# Shaping a minibinder for a polyhydroxyalkanoic acid system protein

An arginine on a strand of the target brings a positive charge to a site otherwise rich in helical leucines and phenylalanines. The target is a polyhydroxyalkanoic acid system family protein from Candidatus Accumulibacter, and its partner is a 63-residue helical minibinder. All structures and binding effects here are computed estimates, presumably reasonable but not measured.

Target sequence: MSDIIIRRQHGKSLAEARASAEHMAAELKEEFDLDYIWIGNVMRFKRPGVAGELSVNDQTVALNIRLGLLLFALKPAIEREIHRFFDENFPS

Starting binder: DEEEEFSFAEFLEALEEFAEESGNPEEIVEAFESGDYEETKELFSDNPEMRELFEEFYRRFMQ

The two are predicted to dock like this:
Amino acid sequence: MSDIIIRRQHGKSLAEARASAEHMAAELKEEFDLDYIWIGNVMRFKRPGVAGELSVNDQTVALNIRLGLLLFALKPAIEREIHRFFDENFPS
Amino acid sequence: DEEEEFSFAEFLEALEEFAEESGNPEEIVEAFESGDYEETKELFSDNPEMRELFEEFYRRFMQ
């Protein structure tokens, strides 16, 4: 069950969408100290208290974030920053 | 300017350490979910470092 869910049609090629995801991952690393790896077209994030995935295909990008108990209390602040990065890299 | 920019990663790490030391993360969760500045600040009354980080977090994200 995810605490933060964002889904959007990206309007890019798959290669461009993956590049945008890489840029977003760099921002998430800087802001939240989230590390990531790619498994196919799914980027997996983790740090203590946060886990998630960003998946891309030819049409859509989807981000799912799960928060531990303590960080869930900060969800409004975390979600606002996540949305800012997401909108910056996958504008609608 | 000597003031550093707020680091969300630093705040989260410090808060997680504070919660571990307290042994009662539910009290911390309840305070943050309430949104009550004075109530939440009181949790950190004996921890000046954490109180300072909370002040910066609050200013940026809560009001």

Substitutions always refer to the binder. Both chains have an F32.

## 1. Variant L12M

With L12M in place, the binder is predicted to bind better than the starting design. On helix 1, leucine touches target R47 and L71; methionine keeps both and adds target F32, probably because its longer, flexible chain reaches farther across the hydrophobic surface. L12M is carried forward.

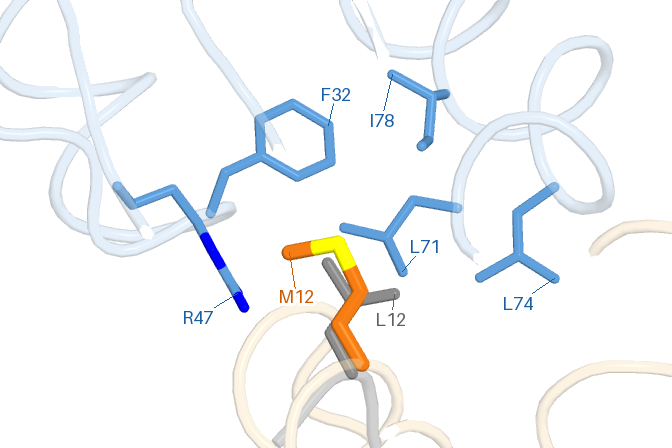
L12M near target F32, R47 and L71, with the old side chain gray, the new one orange and target residues blue. The close-ups each come from a single predicted structure, whose polar contacts are dashed; a bond that most other predictions lack is treated as absent in the text.

## 2. Variant E16D, F57W

If E16D and F57W are made, the binder is expected to bind far worse than the best design so far. Binder E16 forms a salt bridge with target R47 and lies against L70 and L71, whereas the shorter aspartate only grazes L70. On helix 4, tryptophan keeps target L74 but loses A77. Either change could be responsible.

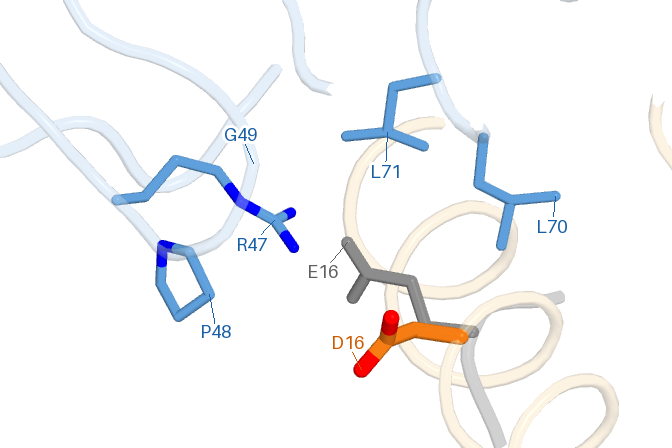
E16D near target R47, L70 and L71.

## 3. Variant M12Y, E16G

M12Y with E16G makes for a much worse predicted binder. No reliable pose emerges, so the new contacts are unknown. Glycine cannot form the salt bridge to target R47 and may loosen helix 1, while tyrosine may fit poorly in methionine's place.

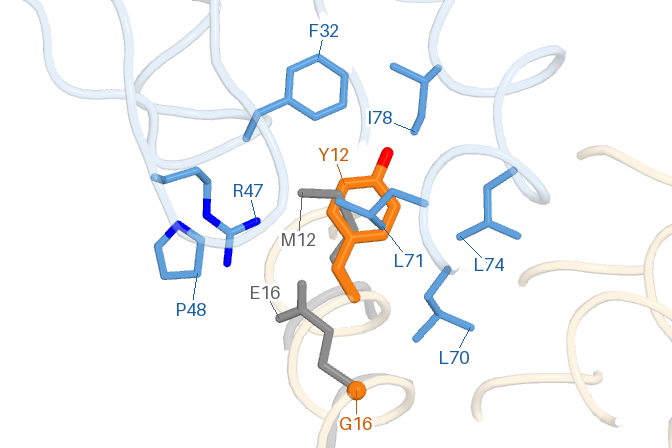
M12Y and E16G near target F32, R47, L70 and L71.

## 4. Variant A9M, M12Y

Adding A9M and M12Y is expected to weaken binding. Binder position 9 stays against target F32 but loses its backbone hydrogen bond with target E31. Tyrosine trades target F32 and R47 for L70 and L74, and the binder's E16 salt bridge disappears, suggesting that the added bulk displaces helix 1.

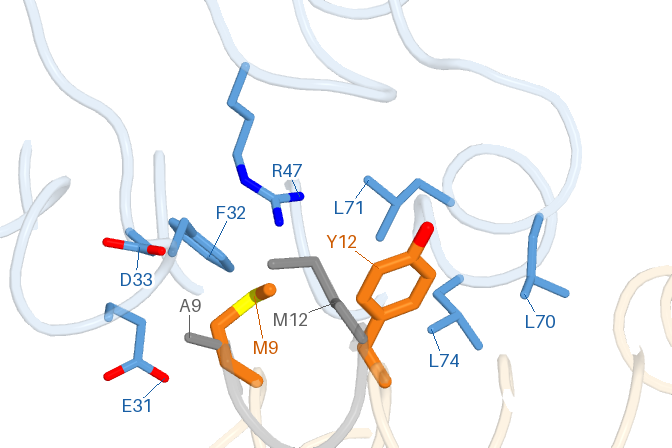
A9M and M12Y near target E31, F32, R47 and L71.

## 5. Variant F8L, L15F

With F8L and L15F in helix 1, predicted binding is worse. Leucine at 8 retains target A77, I78 and E81 but no longer spans to E31 and F32, and binder A9 loses its backbone hydrogen bond. Position 15 touches target L70 and L74 either way, so suspicion leans toward F8L.

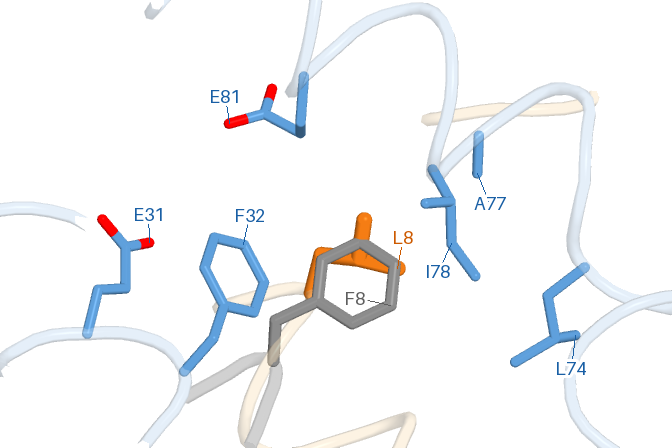
F8L near target E31, F32, A77 and I78.

## 6. Variant F11Y, P25E

If F11Y and P25E are made, the binder is modelled to bind worse. Position 11 on helix 1 gives up its contact with target L74, perhaps because a hydroxyl suits that nonpolar spot poorly. On helix 2, glutamate rests on target L70, which proline only brushed, but binder F57 and F61 both lose target A77.

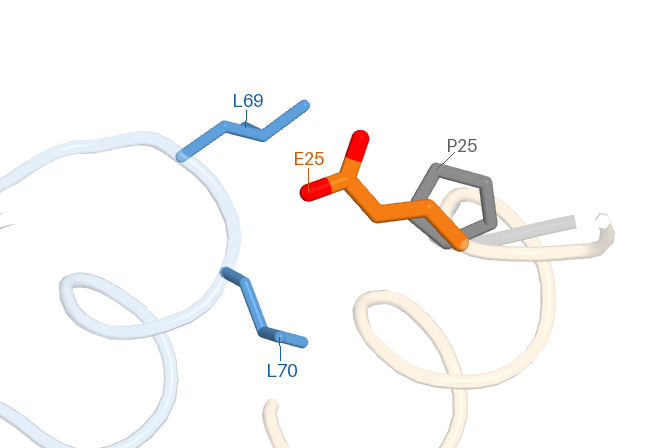
P25E near target L69 and L70.

## 7. Variant M12Q, F32Y

M12Q with F32Y gives a far worse binder in the prediction. The complex cannot be placed with confidence. Both changes add polarity, at methionine's seat against target F32, R47 and L71 and at helix 2's contact with target A73 and L74, and burying those polar groups may be costly.

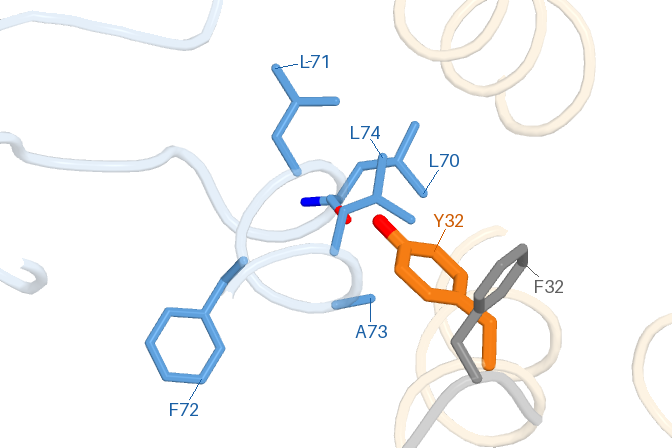
F32Y near target A73 and L74, with the variant laid onto the earlier design's pose.

## 8. Variant V29A, F61Y

Adding V29A and F61Y is predicted to tighten binding. On helix 4, tyrosine preserves the contacts with target A77, R80 and E81 and adds a hydrogen bond to E81. On helix 2, alanine only skims target L69, L70 and A73, where valine sat firmly. Pairing a hydroxyl with a carboxylate is a plausible source of the gain, though neither substitution is tested alone. Both are carried forward with L12M.

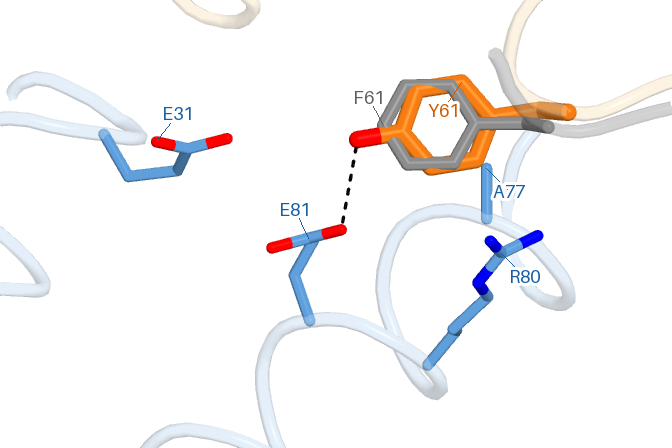
F61Y near target A77, R80 and E81.

## 9. Variant R60K

With R60K in place, computed binding is about the same as for the best design so far. This helix 4 position keeps its backbone hydrogen bond to target R80 and its positive charge, which may explain the indifference. The binder retains arginine.

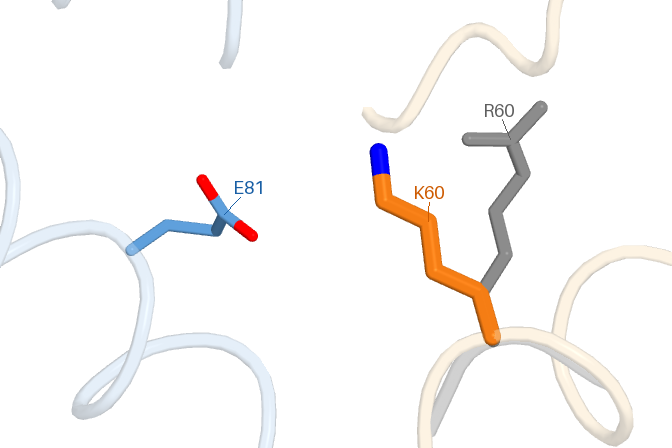
R60K near target E81.

## 10. Variant A29W

If A29W is made, the binder is predicted to bind far worse. Alanine lies just within reach of target L69, L70 and A73, and tryptophan yields no dependable pose. Since valine also fits here, the likely problem is too little room for a large ring.

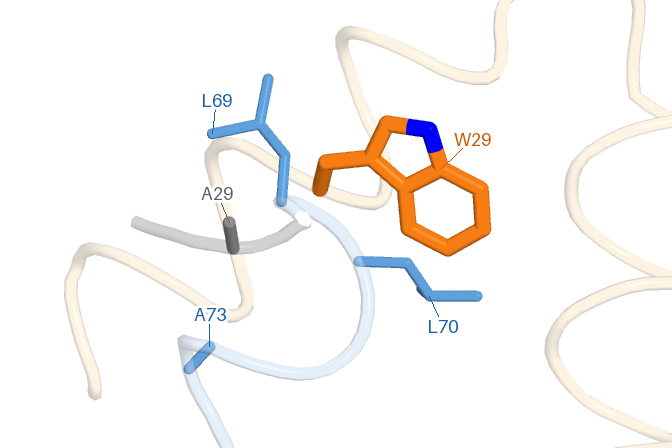
A29W near target L69, L70 and A73.

## 11. Variant E26R, F32Y

E26R with F32Y makes for a much poorer modelled binder. Beforehand, these helix 2 positions graze target L69 and rest on target L74, respectively; afterward, the pose is too uncertain to read. Both variants containing F32Y behave this way, hinting at an unwelcome hydroxyl, although each carries a second change.

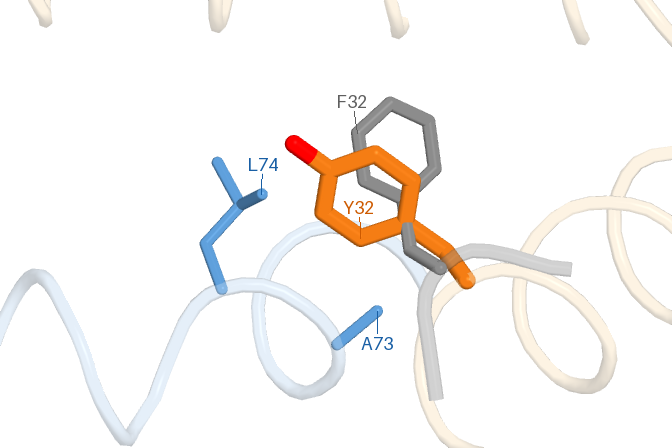
F32Y near target A73 and L74.

## 12. Variant F8I, A9Y

Adding F8I and A9Y is expected to make binding far weaker. Isoleucine loses the ring's contacts with target E31 and F32. Tyrosine touches target L28 and F32 but lacks alanine's backbone hydrogen bond with E31, and binder M12 leaves target R47. Helix 1 seems less well seated.

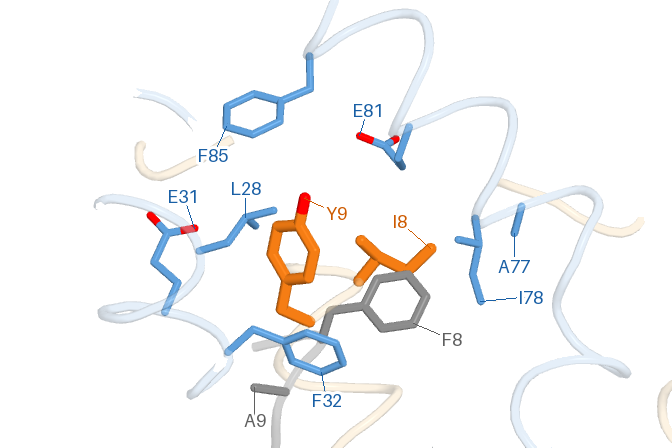
F8I and A9Y near target L28, E31, F32 and I78.

## 13. Variant F8M

With F8M alone, predicted binding is far worse. Methionine keeps target E31, F32 and A77 but loses I78 and E81. Binder Y61 switches its hydrogen bond from target E81 to E31, and binder R60 loses its bond to target R80. The phenylalanine ring probably both fills the site and helps position helix 4.

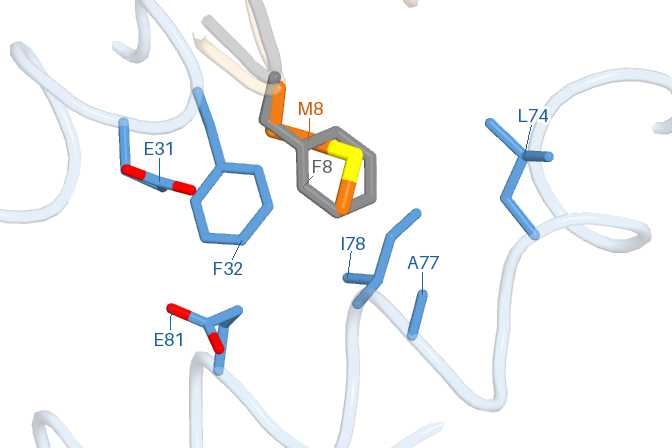
F8M near target E31, F32, I78 and E81.

## 14. Variant M12F, E33Q

If M12F and E33Q are made, the binder is expected to bind worse. Phenylalanine adds target L74 and I78 to methionine's contacts, but binder L15 loses target L74 and binder E16 loses target L70 and L71. The rigid ring may gain surface at its neighbors' expense. Position 33 on helix 2 still touches target A73, though its lost charge could also matter.

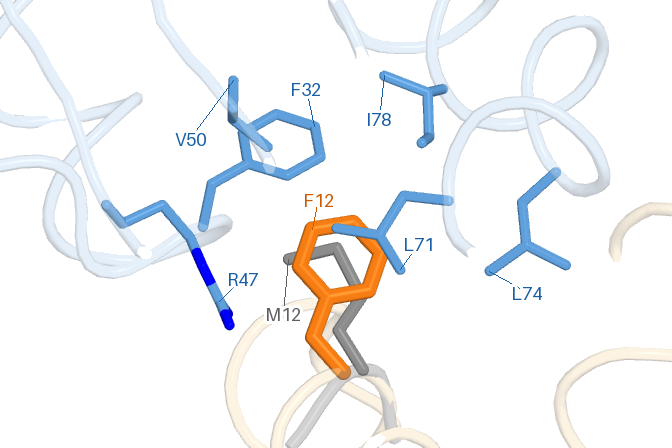
M12F near target F32, R47, L71, L74 and I78.

## 15. Variant A9G, M12I

A9G with M12I makes for a far weaker predicted binder. Glycine has only faint contact with target E31 and F32, without the backbone hydrogen bond, and isoleucine holds target F32 and L71 but misses R47. Both residues also favor helices less than those they replace, which may unsettle helix 1.

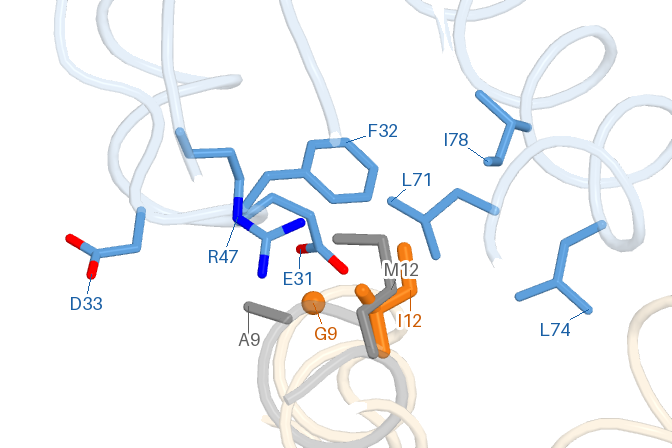
A9G and M12I near target E31, F32, R47 and L71.

## 16. Variant F8N

Adding F8N is predicted to weaken binding greatly. Asparagine stays against target E31 and F32 and hydrogen bonds to E31, but abandons A77, I78 and E81. The polar bond apparently cannot replace the ring's broad hydrophobic surface.

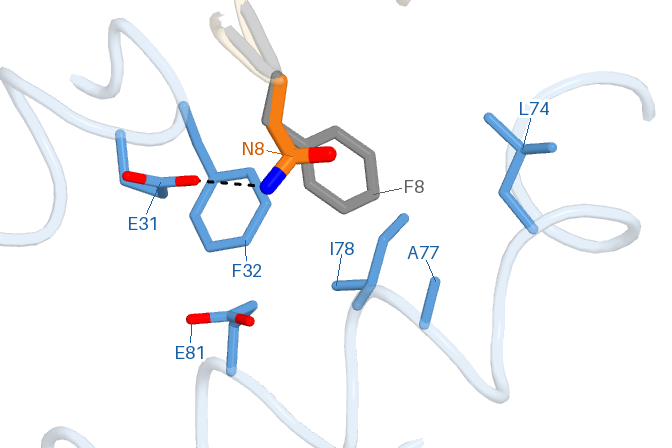
F8N near target E31, F32, A77 and I78.

## 17. Variant I28V

With I28V in place, modelled binding is essentially unchanged. Either side chain on helix 2 meets target L70, so isoleucine's extra carbon seems to matter little. The substitution is not carried forward.

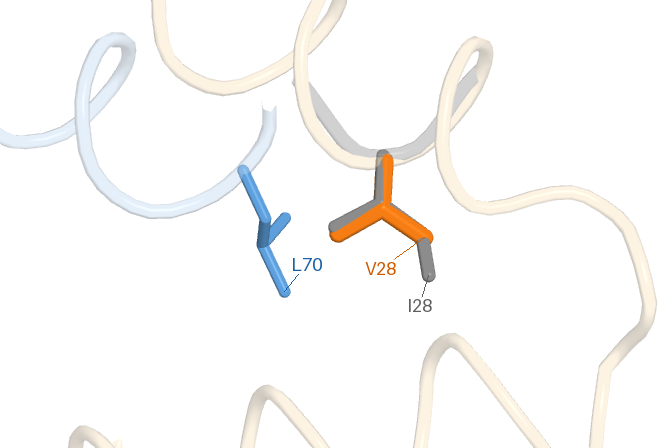
I28V near target L70.

## The resulting design

The best design overall carries L12M, V29A and F61Y. It has a confidently modelled interface and is predicted to bind far better than the start.

Final binder: DEEEEFSFAEFMEALEEFAEESGNPEEIAEAFESGDYEETKELFSDNPEMRELFEEFYRRYMQ

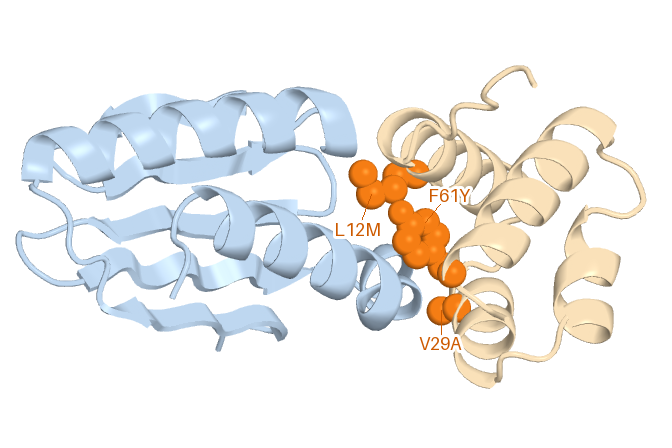
The whole final complex, with the target pale blue, the binder pale orange and the side chains changed by L12M, V29A and F61Y as orange spheres.

## What this target wants from a binder

On helix 1, the predictions favor phenylalanine at 8, bridging from target E31 and F32 to A77, I78 and E81. They favor alanine at 9, whose backbone bonds to target E31, flexible methionine at 12, and glutamate at 16, long enough to pair with target R47. Single substitutions support the choices at 8 and 12, while those at 9 and 16 rest on paired changes.

Binder F11, L15, A19, I28, F32 and F57 provide a nonpolar cover for target L70 and L74. The favored design also combines a small residue at 29 with tyrosine at 61, whose hydroxyl has a partner in target E81. Valine at 28 and lysine at 60 appear tolerated.

The predictions argue most clearly against removing the ring at binder position 8 or crowding position 29. More tentatively, they discourage glycine or bulk at 9, rings at 12, shorter side chains at 16, and unpartnered polar groups facing the target's leucines.